Student: The target is a 4'-phosphopantetheinyl transferase domain-containing protein from Debaryomycetaceae. Its site is mostly helical, mixing hydrophobic side chains with lysines and arginines.

The target's sequence: MNKYGLVLGIGADILQSTRIARLLTKSPSFVSKFSKRILHPTYEYPKLEKLAQSQQVQYLSGAWCAKEAVFKTLDLPDQKQFEFKSWYRYYDSNGKPYIKNDMYKHSDEEFHLSISHDDSIVMATVLRQKIINV

The starting 94-residue minibinder: SDLSEEEREERRKTLEAYAHIIKREFIVRLRKYFGLDALGNLDKLDPAKVELTAEDREFFEDMAEEGKRLEAEAGVTNPMTDAFIRVNEILAAQ

Modelled complex:
Amino acid sequence: MNKYGLVLGIGADILQSTRIARLLTKSPSFVSKFSKRILHPTYEYPKLEKLAQSQQVQYLSGAWCAKEAVFKTLDLPDQKQFEFKSWYRYYDSNGKPYIKNDMYKHSDEEFHLSISHDDSIVMATVLRQKIINV
Amino acid sequence: SDLSEEEREERRKTLEAYAHIIKREFIVRLRKYFGLDALGNLDKLDPAKVELTAEDREFFEDMAEEGKRLEAEAGVTNPMTDAFIRVNEILAAQ
């Protein structure tokens, strides 16, 4: 059985993580609520709580960029159902990143993820593919 | 206030970071509930056809409060705070 993917969309997002760093220092209540709004409560939020502050900035920035990039790949009906915290990053056995939502209603689609950073710049790219088995 | 110009500039940068981050969350919710892509279309909202979750209603209220706090600390206004206040006014008119 061979698999190939039909590209349905590409999304990208870029963020200066210093904005998150500043808010974490100057408005910790805002960041606490922000983290709960955007992070998956099972697969992401507990990991954030275990990180040092500098690692939290990187983690939040990456999560935000990835989910913004996902949003940009979606058609309007799925954008209307979009919730940041329903999506989570996961990695296969080779460490290759993906992003998924267990409630996403199109089970034949995959979301491939790439996150890059340089200093305070974080960028995420998401490729939405329909998977076709032949 | 006895704040140095350096401290006032730091407060302005904090307000700007808030505004940048929250604008993106705001736009997502505008599209989710109202099909809108930009801040300039707020007057076209029709709240009678929309039911927000409790979490998203709290979001709009909390961000208006945080925006007002950061504006007061920085001594300047910000369009994102005005946008949140406007949305809350429209929703309350139901």

Tutor: The structures and outcomes here are a model's predictions, plausible but not experimentally verified. Each step modifies the incumbent, the best design so far. Swapped residues are the binder's, and the partners they touch are the target's.

Student: H20 in helix 1 touches target R19, and M63 in helix 2 touches F30. Is H20F/M63R an improvement or a regression?

Tutor: A predicted regression. F20 adds L15 and W64, but R63 leaves F30 for R37, where repulsion may outweigh the extra packing.

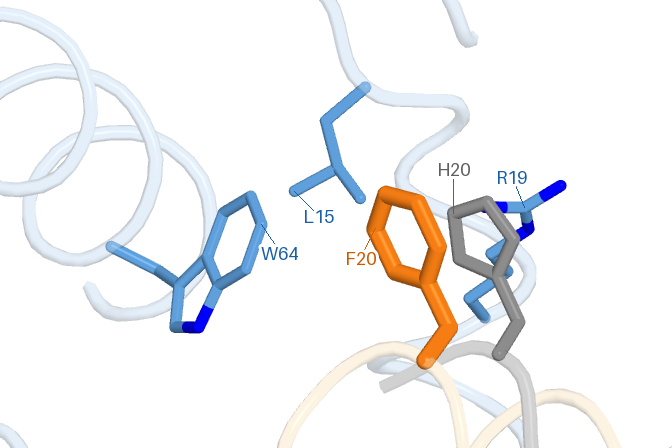
H20F, with the old side chain gray, the new one orange, and target L15, R19 and W64 blue. Each close-up shows one of several predicted models, with close polar atoms joined by dashes; the text follows the consensus of the predictions, so the two can differ.

Student: In helix 1, K13 lies against R22 and Y18 against F30. Can I order K13Y/Y18I without losing binding?

Tutor: No, predicted binding drops sharply. Y13 grazes Q16 and R19, I18 moves to L23, and the binder shifts, perhaps for want of a ring against F30.

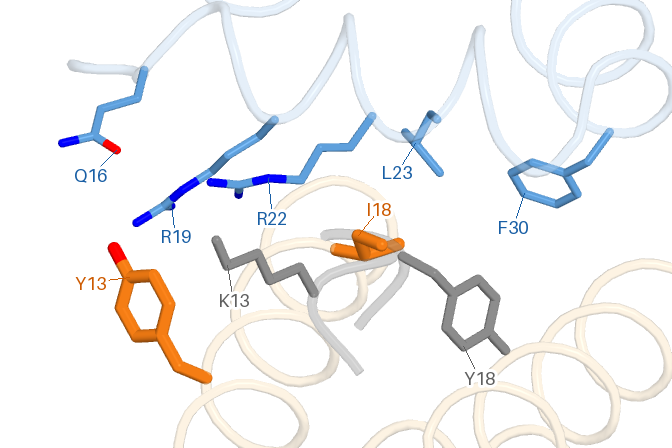
K13Y/Y18I with target Q16, R19, R22, L23 and F30.

Student: R24 in helix 1 pairs with D13, hydrogen-bonds to I14's backbone and touches W64 and E68; M63 meets F30. Is R24E/M63R better, worse or the same?

Tutor: Far worse, with no reliable placement predicted. The earlier M63R variant still docked, so suspicion falls on E24 facing the target's acids.

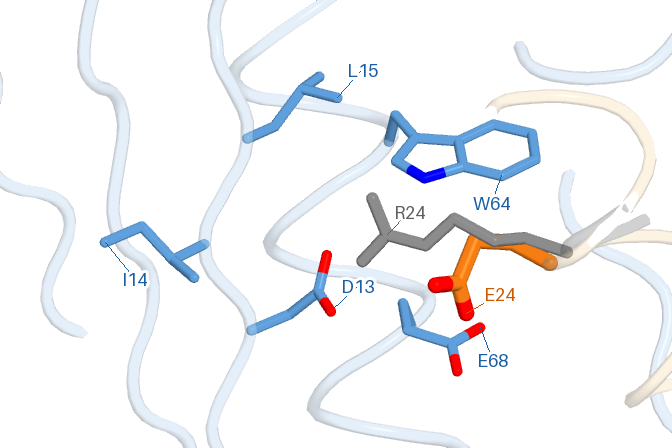
R24E with target D13, I14, L15, W64 and E68.

Student: Y18 rests on F30, while loop residue L36 has no steady partner. Evaluate Y18F/L36D: better binder, worse or equivalent?

Tutor: A better binder in the model, and the new incumbent. F18 keeps F30, and D36 forms a salt bridge with K80. That bridge plausibly helps, though neither swap is tested alone.

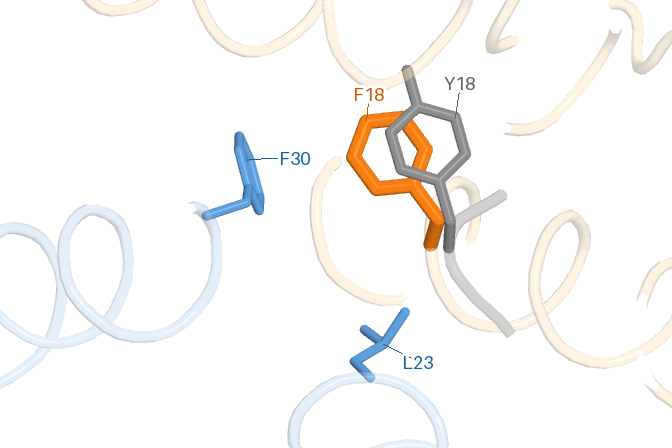
Y18F with target L23 and F30.

Student: E7 in helix 1 brushes K26, and E55 in helix 2 has a backbone hydrogen bond with R37. Is E7H/E55D an improvement or a regression?

Tutor: Neither; it is predicted on par, so the incumbent stays. H7 has no steady partner and D55 keeps the bond, so little seems to change.

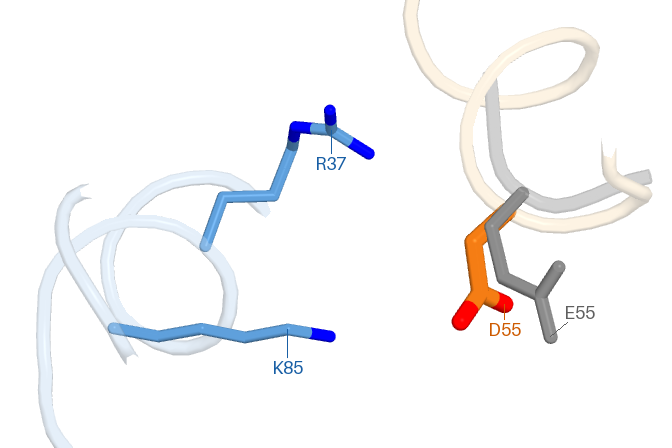
E55D with target R37 and K85.

Student: I21 in helix 1 nestles among I20, L23, F34 and W64, and D36 pairs with K80. Can I safely order I21W/D36W?

Tutor: No, expect far weaker binding. The model finds no convincing complex. Tryptophan may overfill the pocket, and it cannot replace the loop's charge.

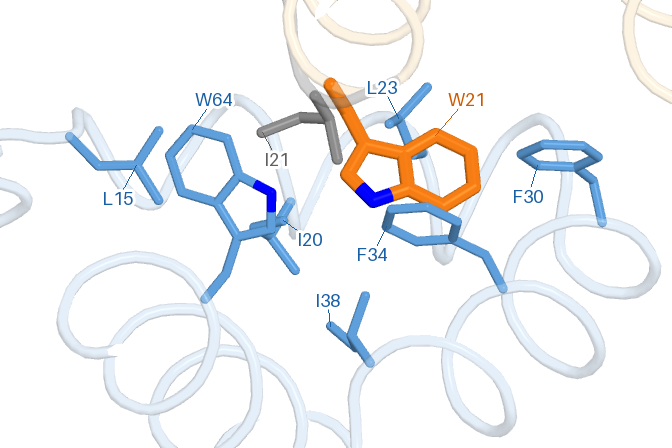
I21W laid onto the earlier pose, with target I20, L23, F34 and W64.

Student: F18 and helix 2's E66 both touch F30, and E66 hydrogen-bonds to S27. Is F18P/E66Q better, worse or the same?

Tutor: Far worse, and the predicted docking is uncertain. Proline removes the aromatic ring and probably disrupts helix 1; the share due to Q66 is unknown.

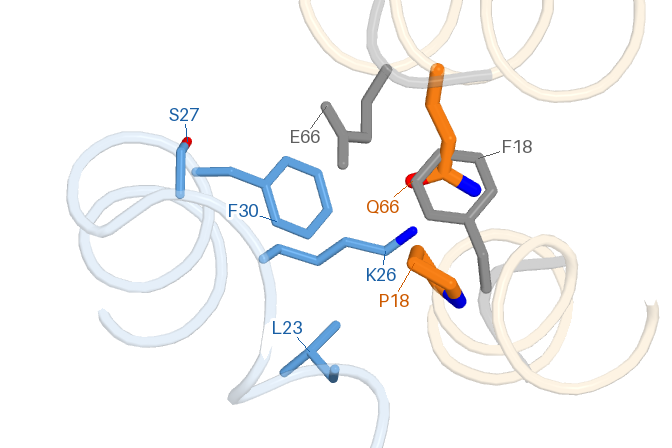
F18P/E66Q with target L23, K26, S27 and F30.

Student: K13 sits by the like-charged R22, and neighboring T14 touches K26. How does K13A/T14D rate as a binder?

Tutor: Equivalent, by prediction. A13 still touches R22, and D14 bridges to R22 and K26. Binder R11 now approaches K26, which may offset the gain.

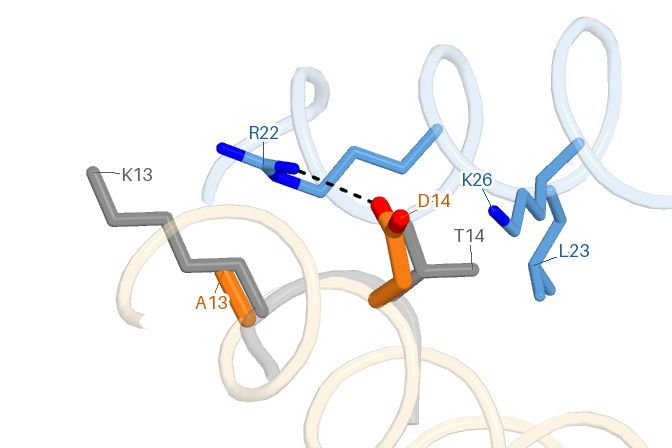
K13A/T14D with target R22, L23 and K26.

Student: K13 touches R22, while E25 in helix 1 meets F34 and F84 and pairs with R37. Is K13H/E25G an improvement or a regression?

Tutor: Neither, in the model. H13 keeps R22, and G25 only skims F84. Binder D62 picks up R37, perhaps compensating.

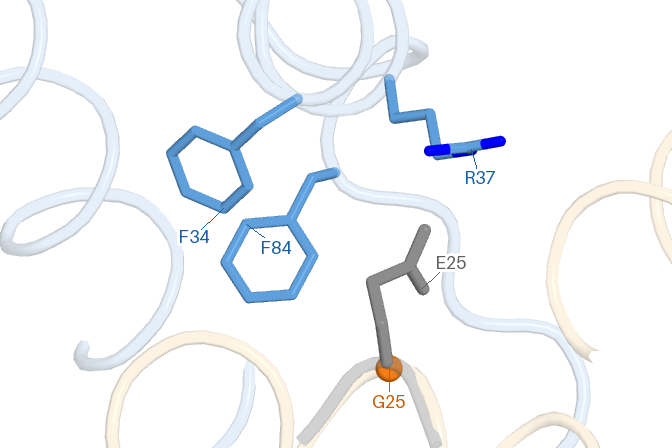
E25G with target F34, R37 and F84.

Student: I21 occupies the pocket by F34 and W64, and V28, further along helix 1, touches F71. Can I order I21W/V28Y and keep binding?

Tutor: No, computed binding falls steeply, with no settled arrangement. Both I21W variants fare badly, suggesting crowding, although each carries another swap.

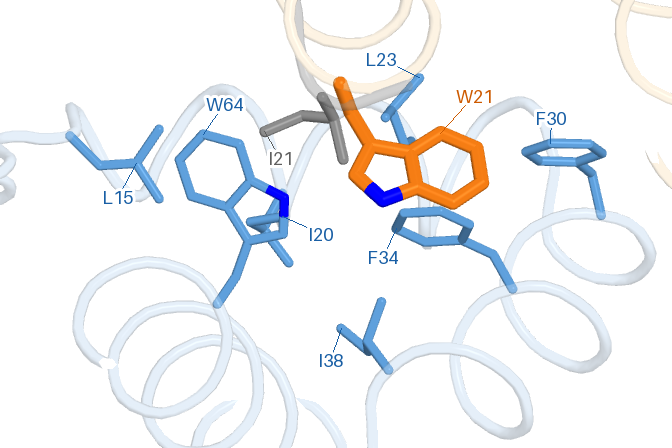
I21W superimposed on the earlier pose, with target I20, L23, F34 and W64.

Student: F18 and helix 2's D62 both contact F30, and D62 pairs with K33. Is F18Y/D62K better, worse or the same?

Tutor: Far worse; the model cannot place it reliably. The starting design docks with Y18, so the likelier cause is K62 repelling K33.

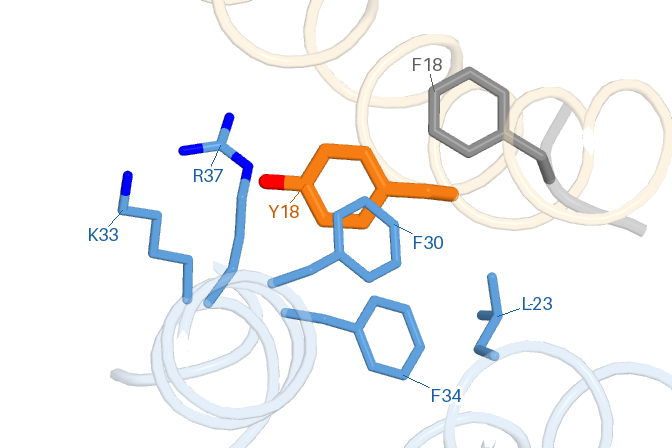
F18Y with target L23, F30, K33, F34 and R37.

Student: I21 sits in its hydrophobic pocket, and F59 in helix 2 leans on F34 and R37. How would you evaluate I21L/F59K?

Tutor: As a much worse predicted binder, lacking a dependable pose. Leucine may fit poorly, or K59 may repel R37, or both.

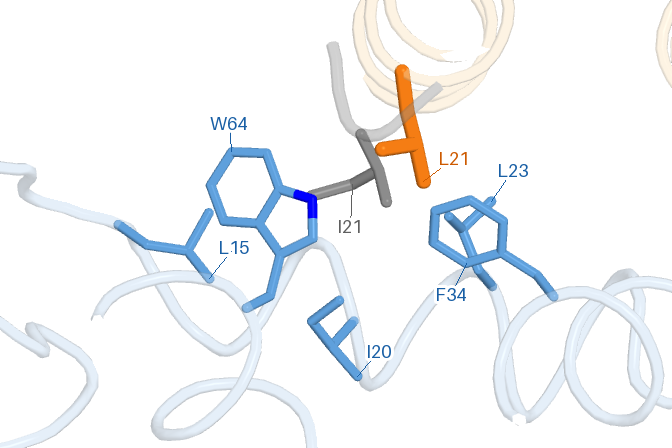
I21L laid onto the earlier pose, with target L15, I20, L23, F34 and W64.

Student: D36 pairs with K80, and F59 touches F34 and R37. Is D36R/F59Y an improvement or a regression?

Tutor: A large predicted regression. R36 loses K80 and merely brushes L76, while Y59 keeps only R37. Reversing the loop's charge probably hurts, and the added hydroxyl may too.

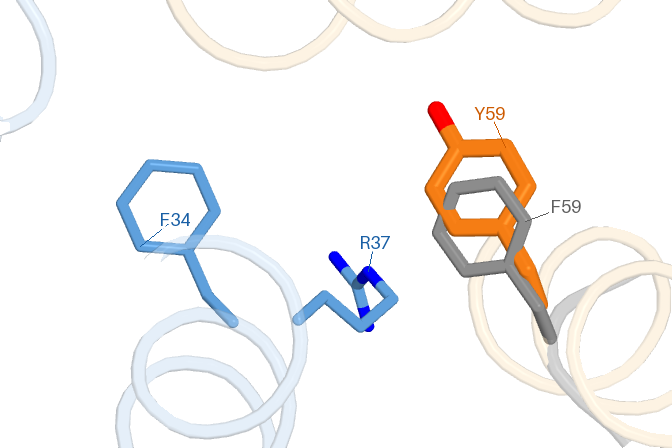
F59Y with target F34 and R37.

Student: E55 has its backbone bond with R37, and E66 contacts S27 and F30. Can I order E55Q/E66I without worry?

Tutor: No, binding is expected to plunge, and no clear complex emerges. Removing two acids near a basic surface, along with the bond to S27, could explain it.

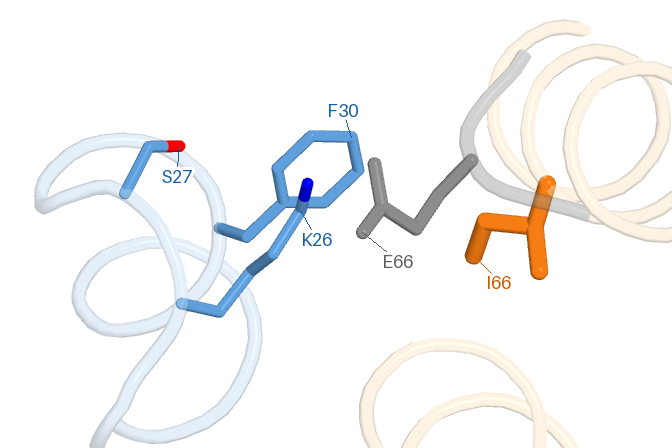
E66I with target K26, S27 and F30.

Student: E10 in helix 1 pairs with R22, and F59 meets F34 and R37. Is E10A/F59L better, worse or the same?

Tutor: About the same, as modelled. A10 hardly reaches R22, and L59 retains R37. Apparently neither that bridge nor the ring is essential.

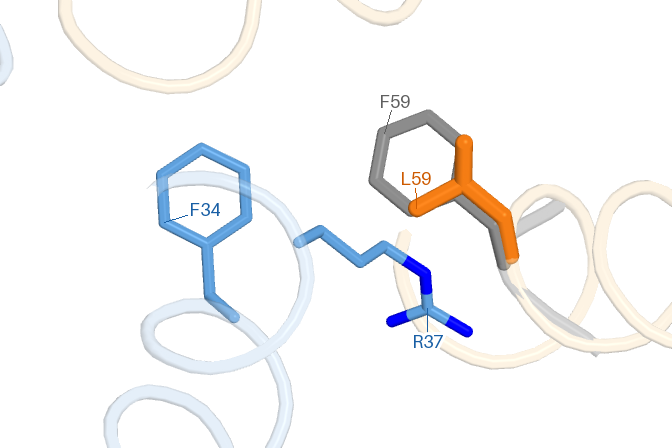
F59L with target F34 and R37.

Student: K13 lies against R22, and D56 in helix 2 pairs with R37. Evaluate K13W/D56E.

Tutor: A far worse binder, by prediction. W13 spreads over T18, R19 and R22, but E56 loses R37 and approaches E83. Trading attraction for repulsion may be responsible, though bulk at 13 could contribute.

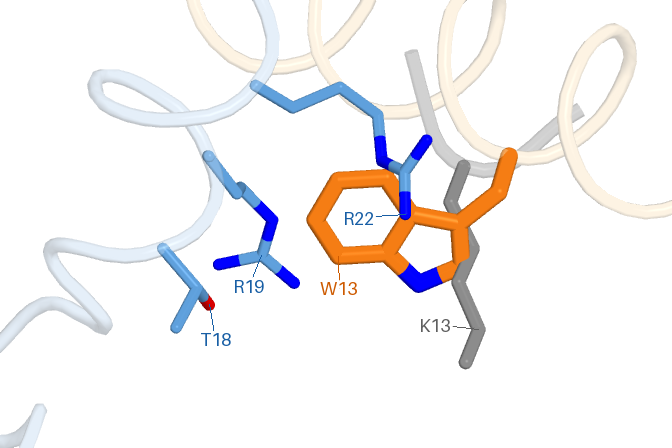
K13W with target T18, R19 and R22.

Student: E10 bridges to R22, and V28 touches F71. Is E10P/V28M an improvement or a regression?

Tutor: Neither; the prediction is level. P10 only grazes R22, while M28 reaches both F71 and F82. Proline may be tolerable this early in the helix.

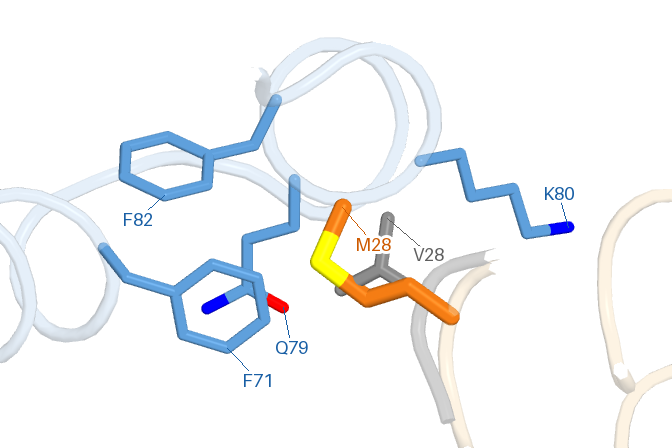
V28M with target F71, Q79, K80 and F82.

Student: I22 in helix 1 touches F30 and F34, and E25 contacts F34, F84 and R37. Can I order I22V/E25I without losing binding?

Tutor: No, expect a large drop, with the binder's position unresolved. Since a G25 variant holds up, the lost salt bridge alone seems insufficient. Reduced packing at 22 or branched bulk at 25 may matter.

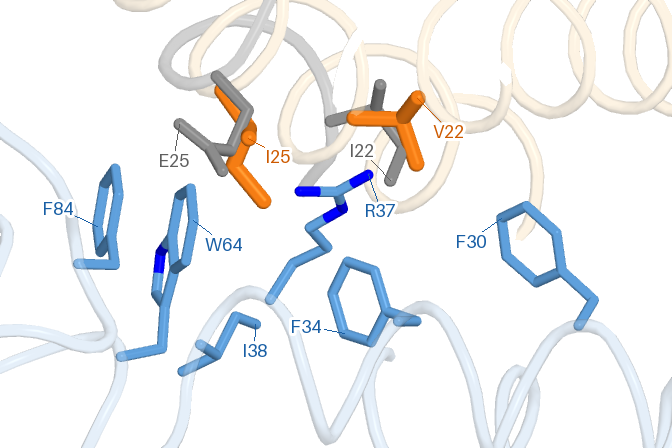
I22V/E25I with target F30, F34, R37 and F84.

Student: A17 in helix 1 touches R19 and L23, and R69 in helix 2 hydrogen-bonds to S27 and K26's backbone. Is A17D/R69T better, worse or the same?

Tutor: Better in the model, so it becomes the incumbent. D17 keeps both contacts and adds salt bridges to R19 and R22, while T69 has no steady partner. The bridges plausibly outweigh the lost bonds, but the swaps are not separated.

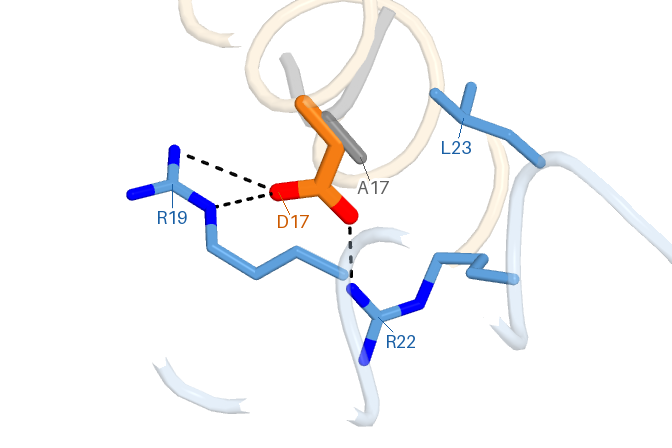
A17D with target R19, R22 and L23.

Student: Which design is best overall?

Tutor: The one carrying A17D/Y18F/L36D/R69T, predicted to bind far better than the start, with a confidently modelled interface.

Its sequence: SDLSEEEREERRKTLEDFAHIIKREFIVRLRKYFGDDALGNLDKLDPAKVELTAEDREFFEDMAEEGKTLEAEAGVTNPMTDAFIRVNEILAAQ

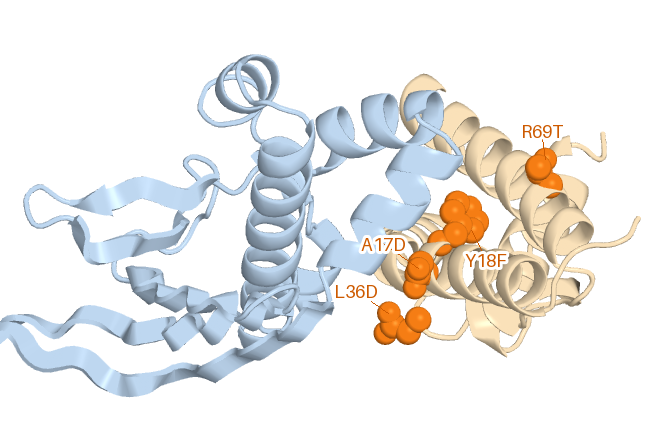
The final complex, target pale blue and binder pale orange, with side chains that differ from the start as orange spheres.

Student: What does this target want from a binder?

Tutor: The predictions favor a hydrophobic center ringed by acids. Binder F18, I21 and I22 cover the target's patch of L23, F30, F34 and W64, with valine or methionine at 28 against F71. Around them, binder D17 meets R19 and R22, D36 meets K80, and D62 meets K33. Binder R24 is a positive charge worth keeping, paired with target E68. Extra salt bridges do not always pay, and binder positions 10 and 13 accept alanine.

Because the swaps come in pairs, individual blame is inferred. Still, the predictions disfavor tryptophan at 21, proline or isoleucine at 18, large aromatics at 13, an acid at 24, and positive charges at 36, 59, 62 or 63, near the target's own lysines and arginines.